The target was ADP-ribosylation/crystallin J1, from bacteria.

Target sequence: MIAPTRLYRPVGEAELALIEAAGWRAFPPRLAEQPIFYPVLNFEYAEQIARDWNSKHEDAGVGYVVEFDLTGDPTGRWPVQIAGGRTHQELWVPAEELDAFNELIDGKIRLSATYREGRMVGKAE

Starting nanobody, numbered sequentially like the target: QVQLQESGGGLVQPGGSLRLSCAASGSGPYIFNMGWYRQAPGKQREQVATILYTEAIEYADSVKGRFTISRDNAKNTVYLQMNSLKPEDTAVYYCNARALGEAFGNSFSWGQGTQVTVSS

All structures and binding effects here were computed, and none was tested experimentally.

Ala103Lys was predicted to make the nanobody a looser binder than the starting design, the first baseline. In CDR3, Ala103 only grazed the target's Glu33. Lysine might seem a good partner for that acid, but the variant could not be placed reliably on the target, so the cause remained unclear.

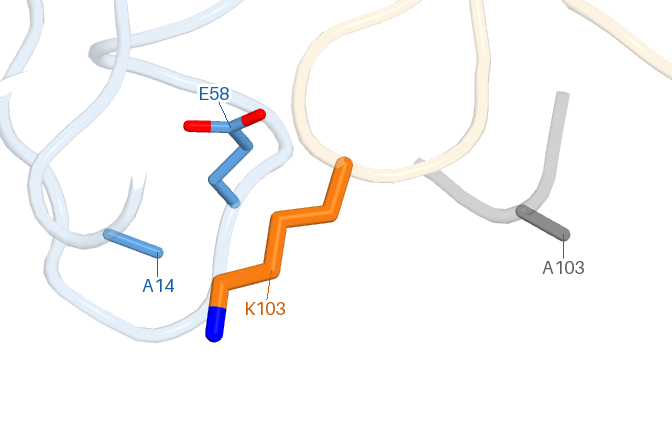
Ala103Lys laid onto the baseline's pose, with the old side chain gray, the new one orange and target Ala14 and Glu58 blue. These views use one predicted model apiece and draw its polar contacts as dashes; only those that persist from model to model count as bonds in the text.

With Phe32Arg introduced into CDR1, binding was expected to weaken. Phe32 had rested against Tyr45 and Gln48 on a target helix, whereas the arginine variant had no dependable binding pose. A flexible, charged side chain probably could not replace the ring's flat, nonpolar surface.

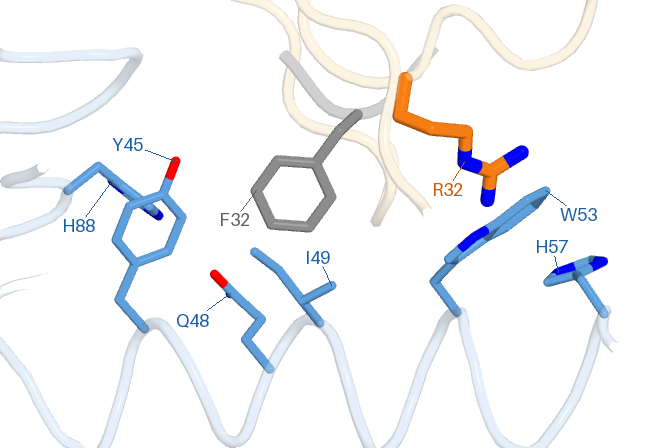
Phe32Arg with target Tyr45, Gln48, Ile49, Trp53, His57 and His88.

Applied to the baseline, Leu100Tyr disfavored binding in the prediction. This CDR3 leucine lay against the target's hydrophobic Ile49 and Trp53, and with tyrosine the complex became uncertain. Tyrosine carries a hydroxyl, which can be costly to bury without a hydrogen-bond partner.

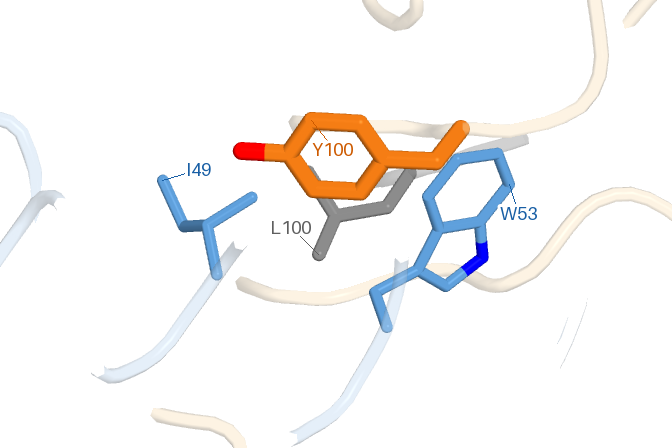
Leu100Tyr with target Ile49 and Trp53.

Ser107Trp was predicted to be detrimental to binding. Ser107, in CDR3, made only glancing contact with the target's Tyr38. A large ring could in principle have extended that contact, but no convincing pose emerged, perhaps because tryptophan crowded the loop.

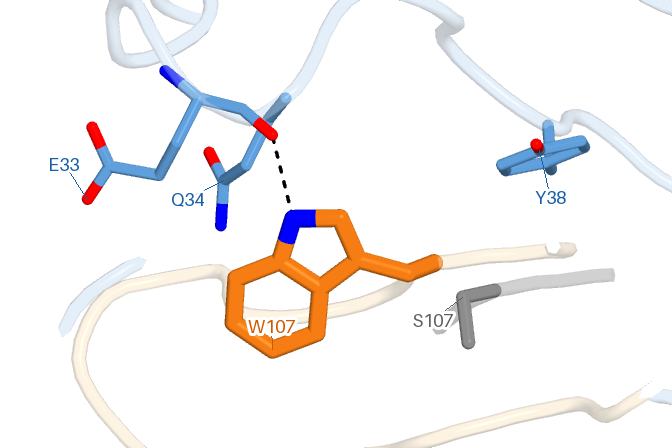
Ser107Trp with target Glu33, Gln34 and Tyr38.

The Leu52Phe variant bound worse than the baseline, according to the modeling. Leu52, in CDR2, fitted against the target's Gly84 and His88. Phenylalanine kept the position hydrophobic yet left the binding arrangement in doubt, suggesting that shape mattered here too.

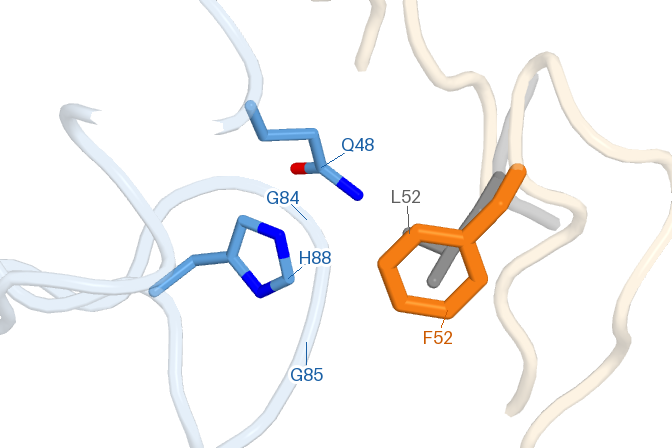
Leu52Phe with target Gln48, Gly84, Gly85 and His88.

Thr50Gln gave a looser predicted binder. Thr50, also in CDR2, sat against the target's Gly84, and the glutamine variant found no reliable fit. Glycine lets a partner come right up to the backbone, which may have left little room for a longer side chain.

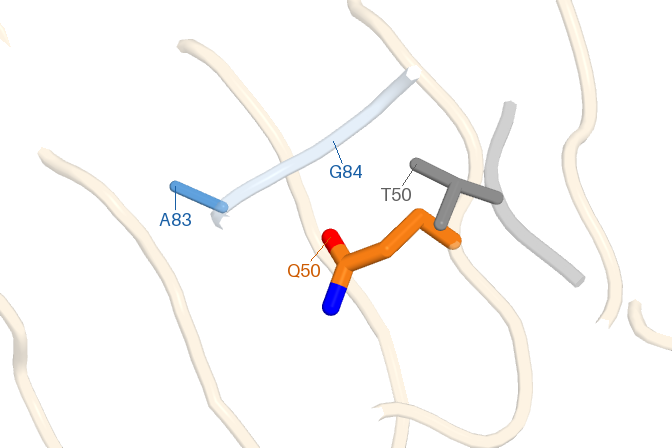
Thr50Gln with target Ala83 and Gly84.

When Gly101Ser was introduced into CDR3, computed binding improved, and this variant became the baseline. Like the glycine, the serine only brushed the target's Trp53, but the binder's nearby Phe104 gained a contact with target Glu33. Serine restricts the backbone more than glycine does, so it may have helped by steadying the loop.

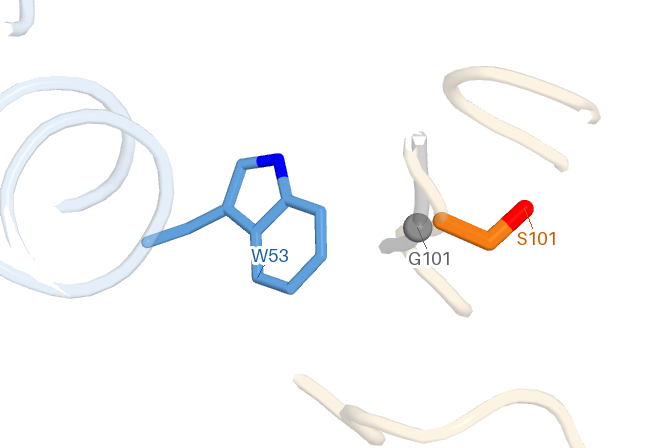
Gly101Ser with target Trp53.

On the new baseline, Asn106Gly was predicted to disfavor binding. Asn106, in CDR3, had leaned on the target's Tyr38, which glycine scarcely reached. The binder's Tyr30 also lost its contact with target His57, and its Glu102 lost a hydrogen bond to the backbone of target Asp59. Gains elsewhere, including hydrogen bonds to target Gln34 and Arg86, apparently did not compensate.

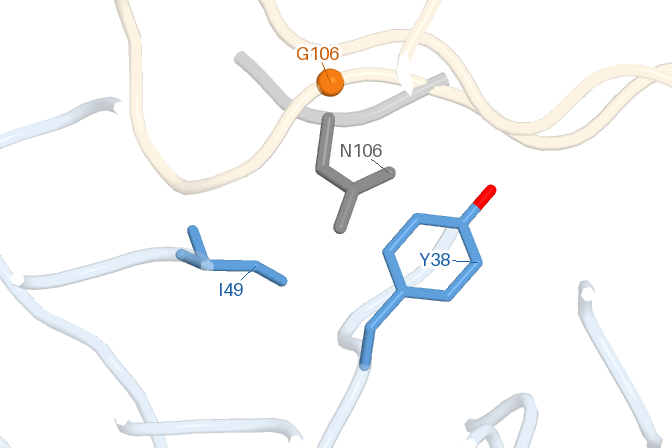
Asn106Gly with target Tyr38 and Ile49.

Tyr30Leu was expected to be strongly detrimental to binding. In the baseline, this CDR1 tyrosine lay against the target's Trp53 and His57, while the leucine variant had no trustworthy pose. Those two target rings plausibly needed a broad aromatic partner.

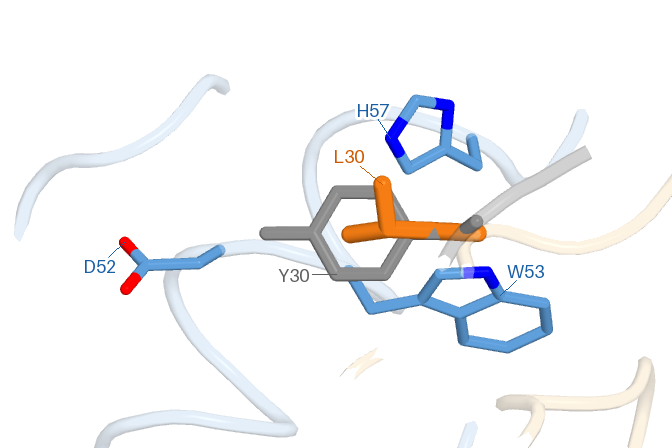
Tyr30Leu with target Asp52, Trp53 and His57.

The Leu52Ile variant bound much worse in the prediction. Leucine's fit against target Gly84 and His88 gave way to an uncertain complex. Isoleucine is the same size but branches closer to the backbone. Together with the phenylalanine result, this suggested that the site depended on leucine's particular shape.

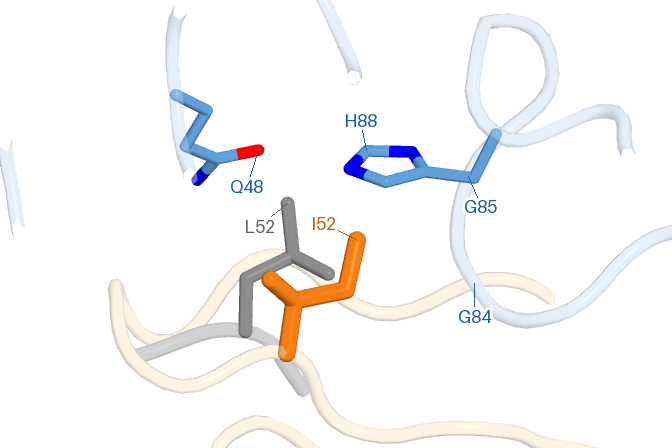
Leu52Ile with target Gln48, Gly84, Gly85 and His88.

Phe32Leu was predicted to make the nanobody a far looser binder. In this baseline, Phe32 touched the target's Ile49 and His88 as well as Tyr45 and Gln48. The leucine variant could not be positioned with confidence. Since both a charged and an aliphatic replacement had fared poorly, the ring itself seemed important.

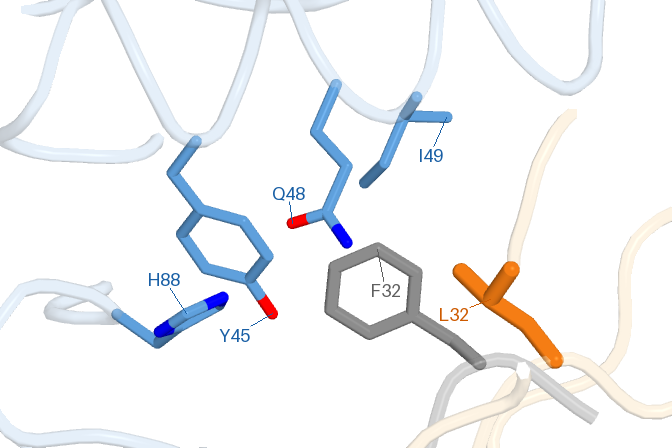
Phe32Leu with target Tyr45, Gln48, Ile49 and His88.

With Leu100Phe introduced, modeled binding improved, and the mutation joined Gly101Ser in the baseline. Phenylalanine met the same target residues as leucine, Ile49 and Trp53, perhaps covering them more fully. Elsewhere, the binder's Lys64 was no longer near the like-charged target Arg86, although its Trp110 lost contact with target Trp92. The contrast with tyrosine pointed to the hydroxyl as the earlier problem, though that variant had also lacked Ser101.

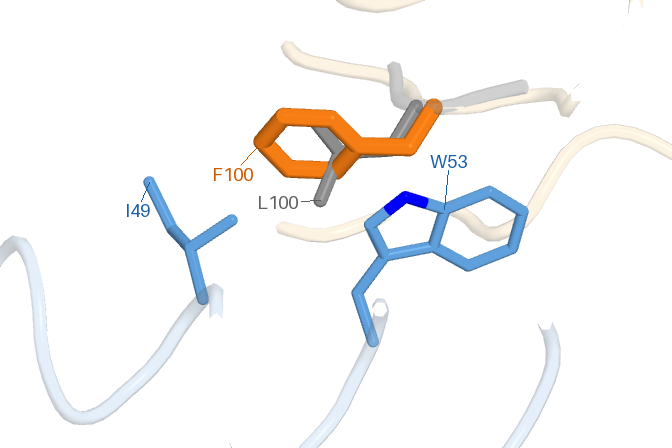
Leu100Phe with target Ile49 and Trp53.

Applied to this updated baseline, Phe32Leu strongly disfavored predicted binding. Phe32 had still bridged target Tyr45, Gln48, Ile49 and His88, and leucine again yielded no credible pose. The added ring at binder position 100 apparently could not make up for removing this one.

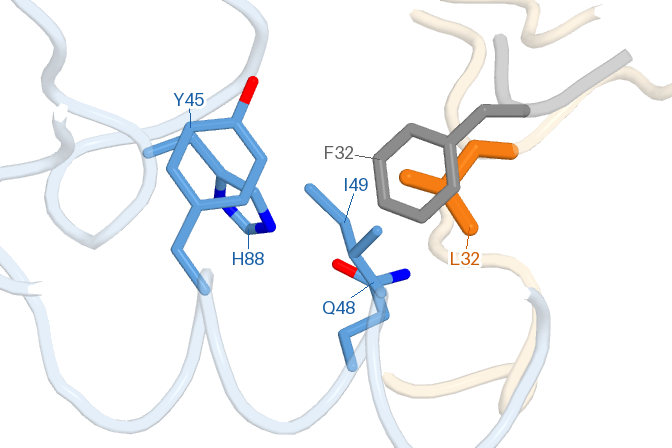
Phe32Leu with target Tyr45, Gln48, Ile49 and His88.

Asn106Gly, also revisited with Phe100 in place, was predicted to be highly detrimental. Most of the contact with target Tyr38 disappeared, as did the hydrogen bond from binder Glu102 to the backbone of target Asp59, and this time nothing was gained. Because both losses recurred, Asn106 probably supported the shape of CDR3 besides touching the target.

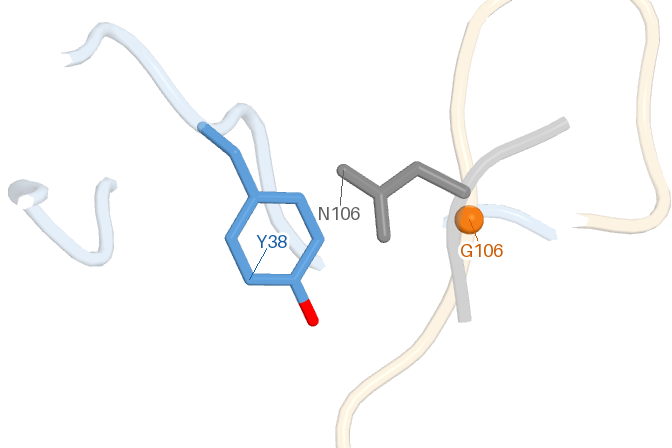
Asn106Gly with target Tyr38.

The Tyr30Phe variant was computed to bind better and became the baseline. Phenylalanine preserved the contacts with target Trp53 and His57. Alongside the leucine result, this suggested that the ring was needed and the hydroxyl dispensable. The contacts did not explain the gain, however: binder Leu52 no longer touched target Gly84, and binder Phe104 no longer touched target Glu33.

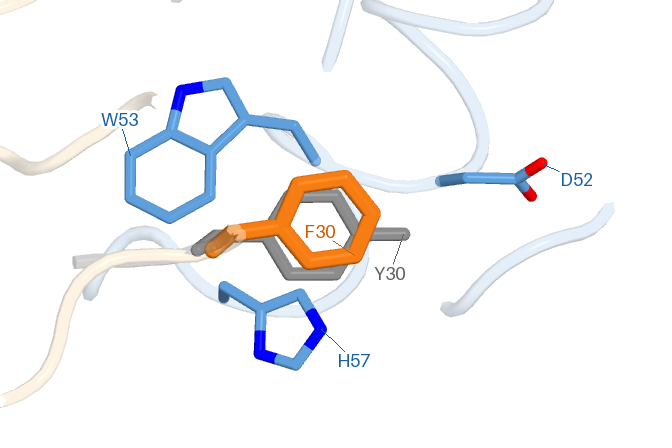
Tyr30Phe with target Asp52, Trp53 and His57.

Asn33Leu made the nanobody a looser binder in the model. Asn33, in CDR1, had formed a hydrogen bond to the backbone of the target's Ala83. Leucine is similar in size, but its side chain cannot form that bond and only skimmed Ala83 and Gly84. The target's backbone was probably left without a polar partner.

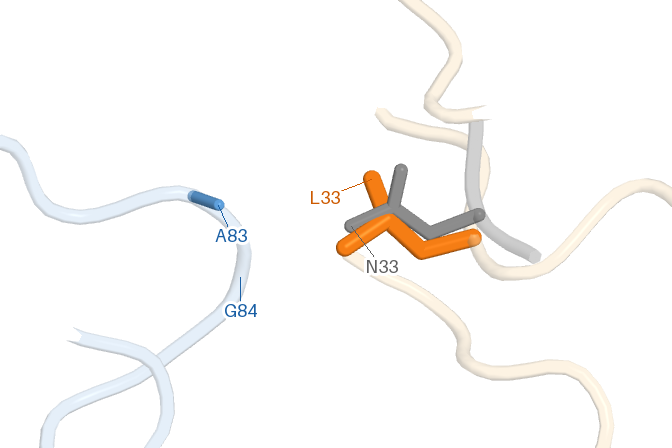
Asn33Leu with target Ala83 and Gly84.

The best design combined Gly101Ser, Leu100Phe and Tyr30Phe. It had a confidently modeled interface and was predicted to bind far better than the starting nanobody.

Final sequence: QVQLQESGGGLVQPGGSLRLSCAASGSGPFIFNMGWYRQAPGKQREQVATILYTEAIEYADSVKGRFTISRDNAKNTVYLQMNSLKPEDTAVYYCNARAFSEAFGNSFSWGQGTQVTVSS

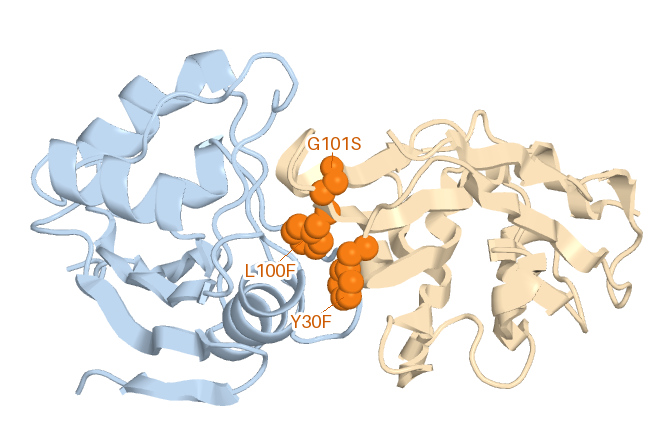
The final complex, with the target pale blue, the binder pale orange and the mutated side chains as orange spheres.

Overall, the predictions favored aromatic rings without polar tips against the target's helical surface. The binder's Phe30 met Trp53 and His57, its Phe100 met Ile49 and Trp53, and its Phe32 spanned Tyr45, Gln48, Ile49 and His88. Along the target loop from Ile82 to His88, they favored close fit and backbone hydrogen bonding, supplied by binder Thr50, Leu52 and Asn33. In CDR3, they preferred serine to glycine at position 101, and asparagine at 106 against target Tyr38.

Other contacts persisted but were never tested by mutation. Binder Tyr37 and Gln47 hydrogen-bonded to the backbone of target Ile82 and Gly84, and binder Tyr53 to target Asp52. Binder Arg98 formed a salt bridge with target Glu90, and binder Phe108 rested on target Ala83 and Trp92.

The changes to avoid in the binder, by these predictions, were removing the ring at 30 or 32, using tyrosine at 100, reshaping Leu52, giving up the side chains of Asn33 or Asn106, and placing long or bulky residues at 50, 103 or 107.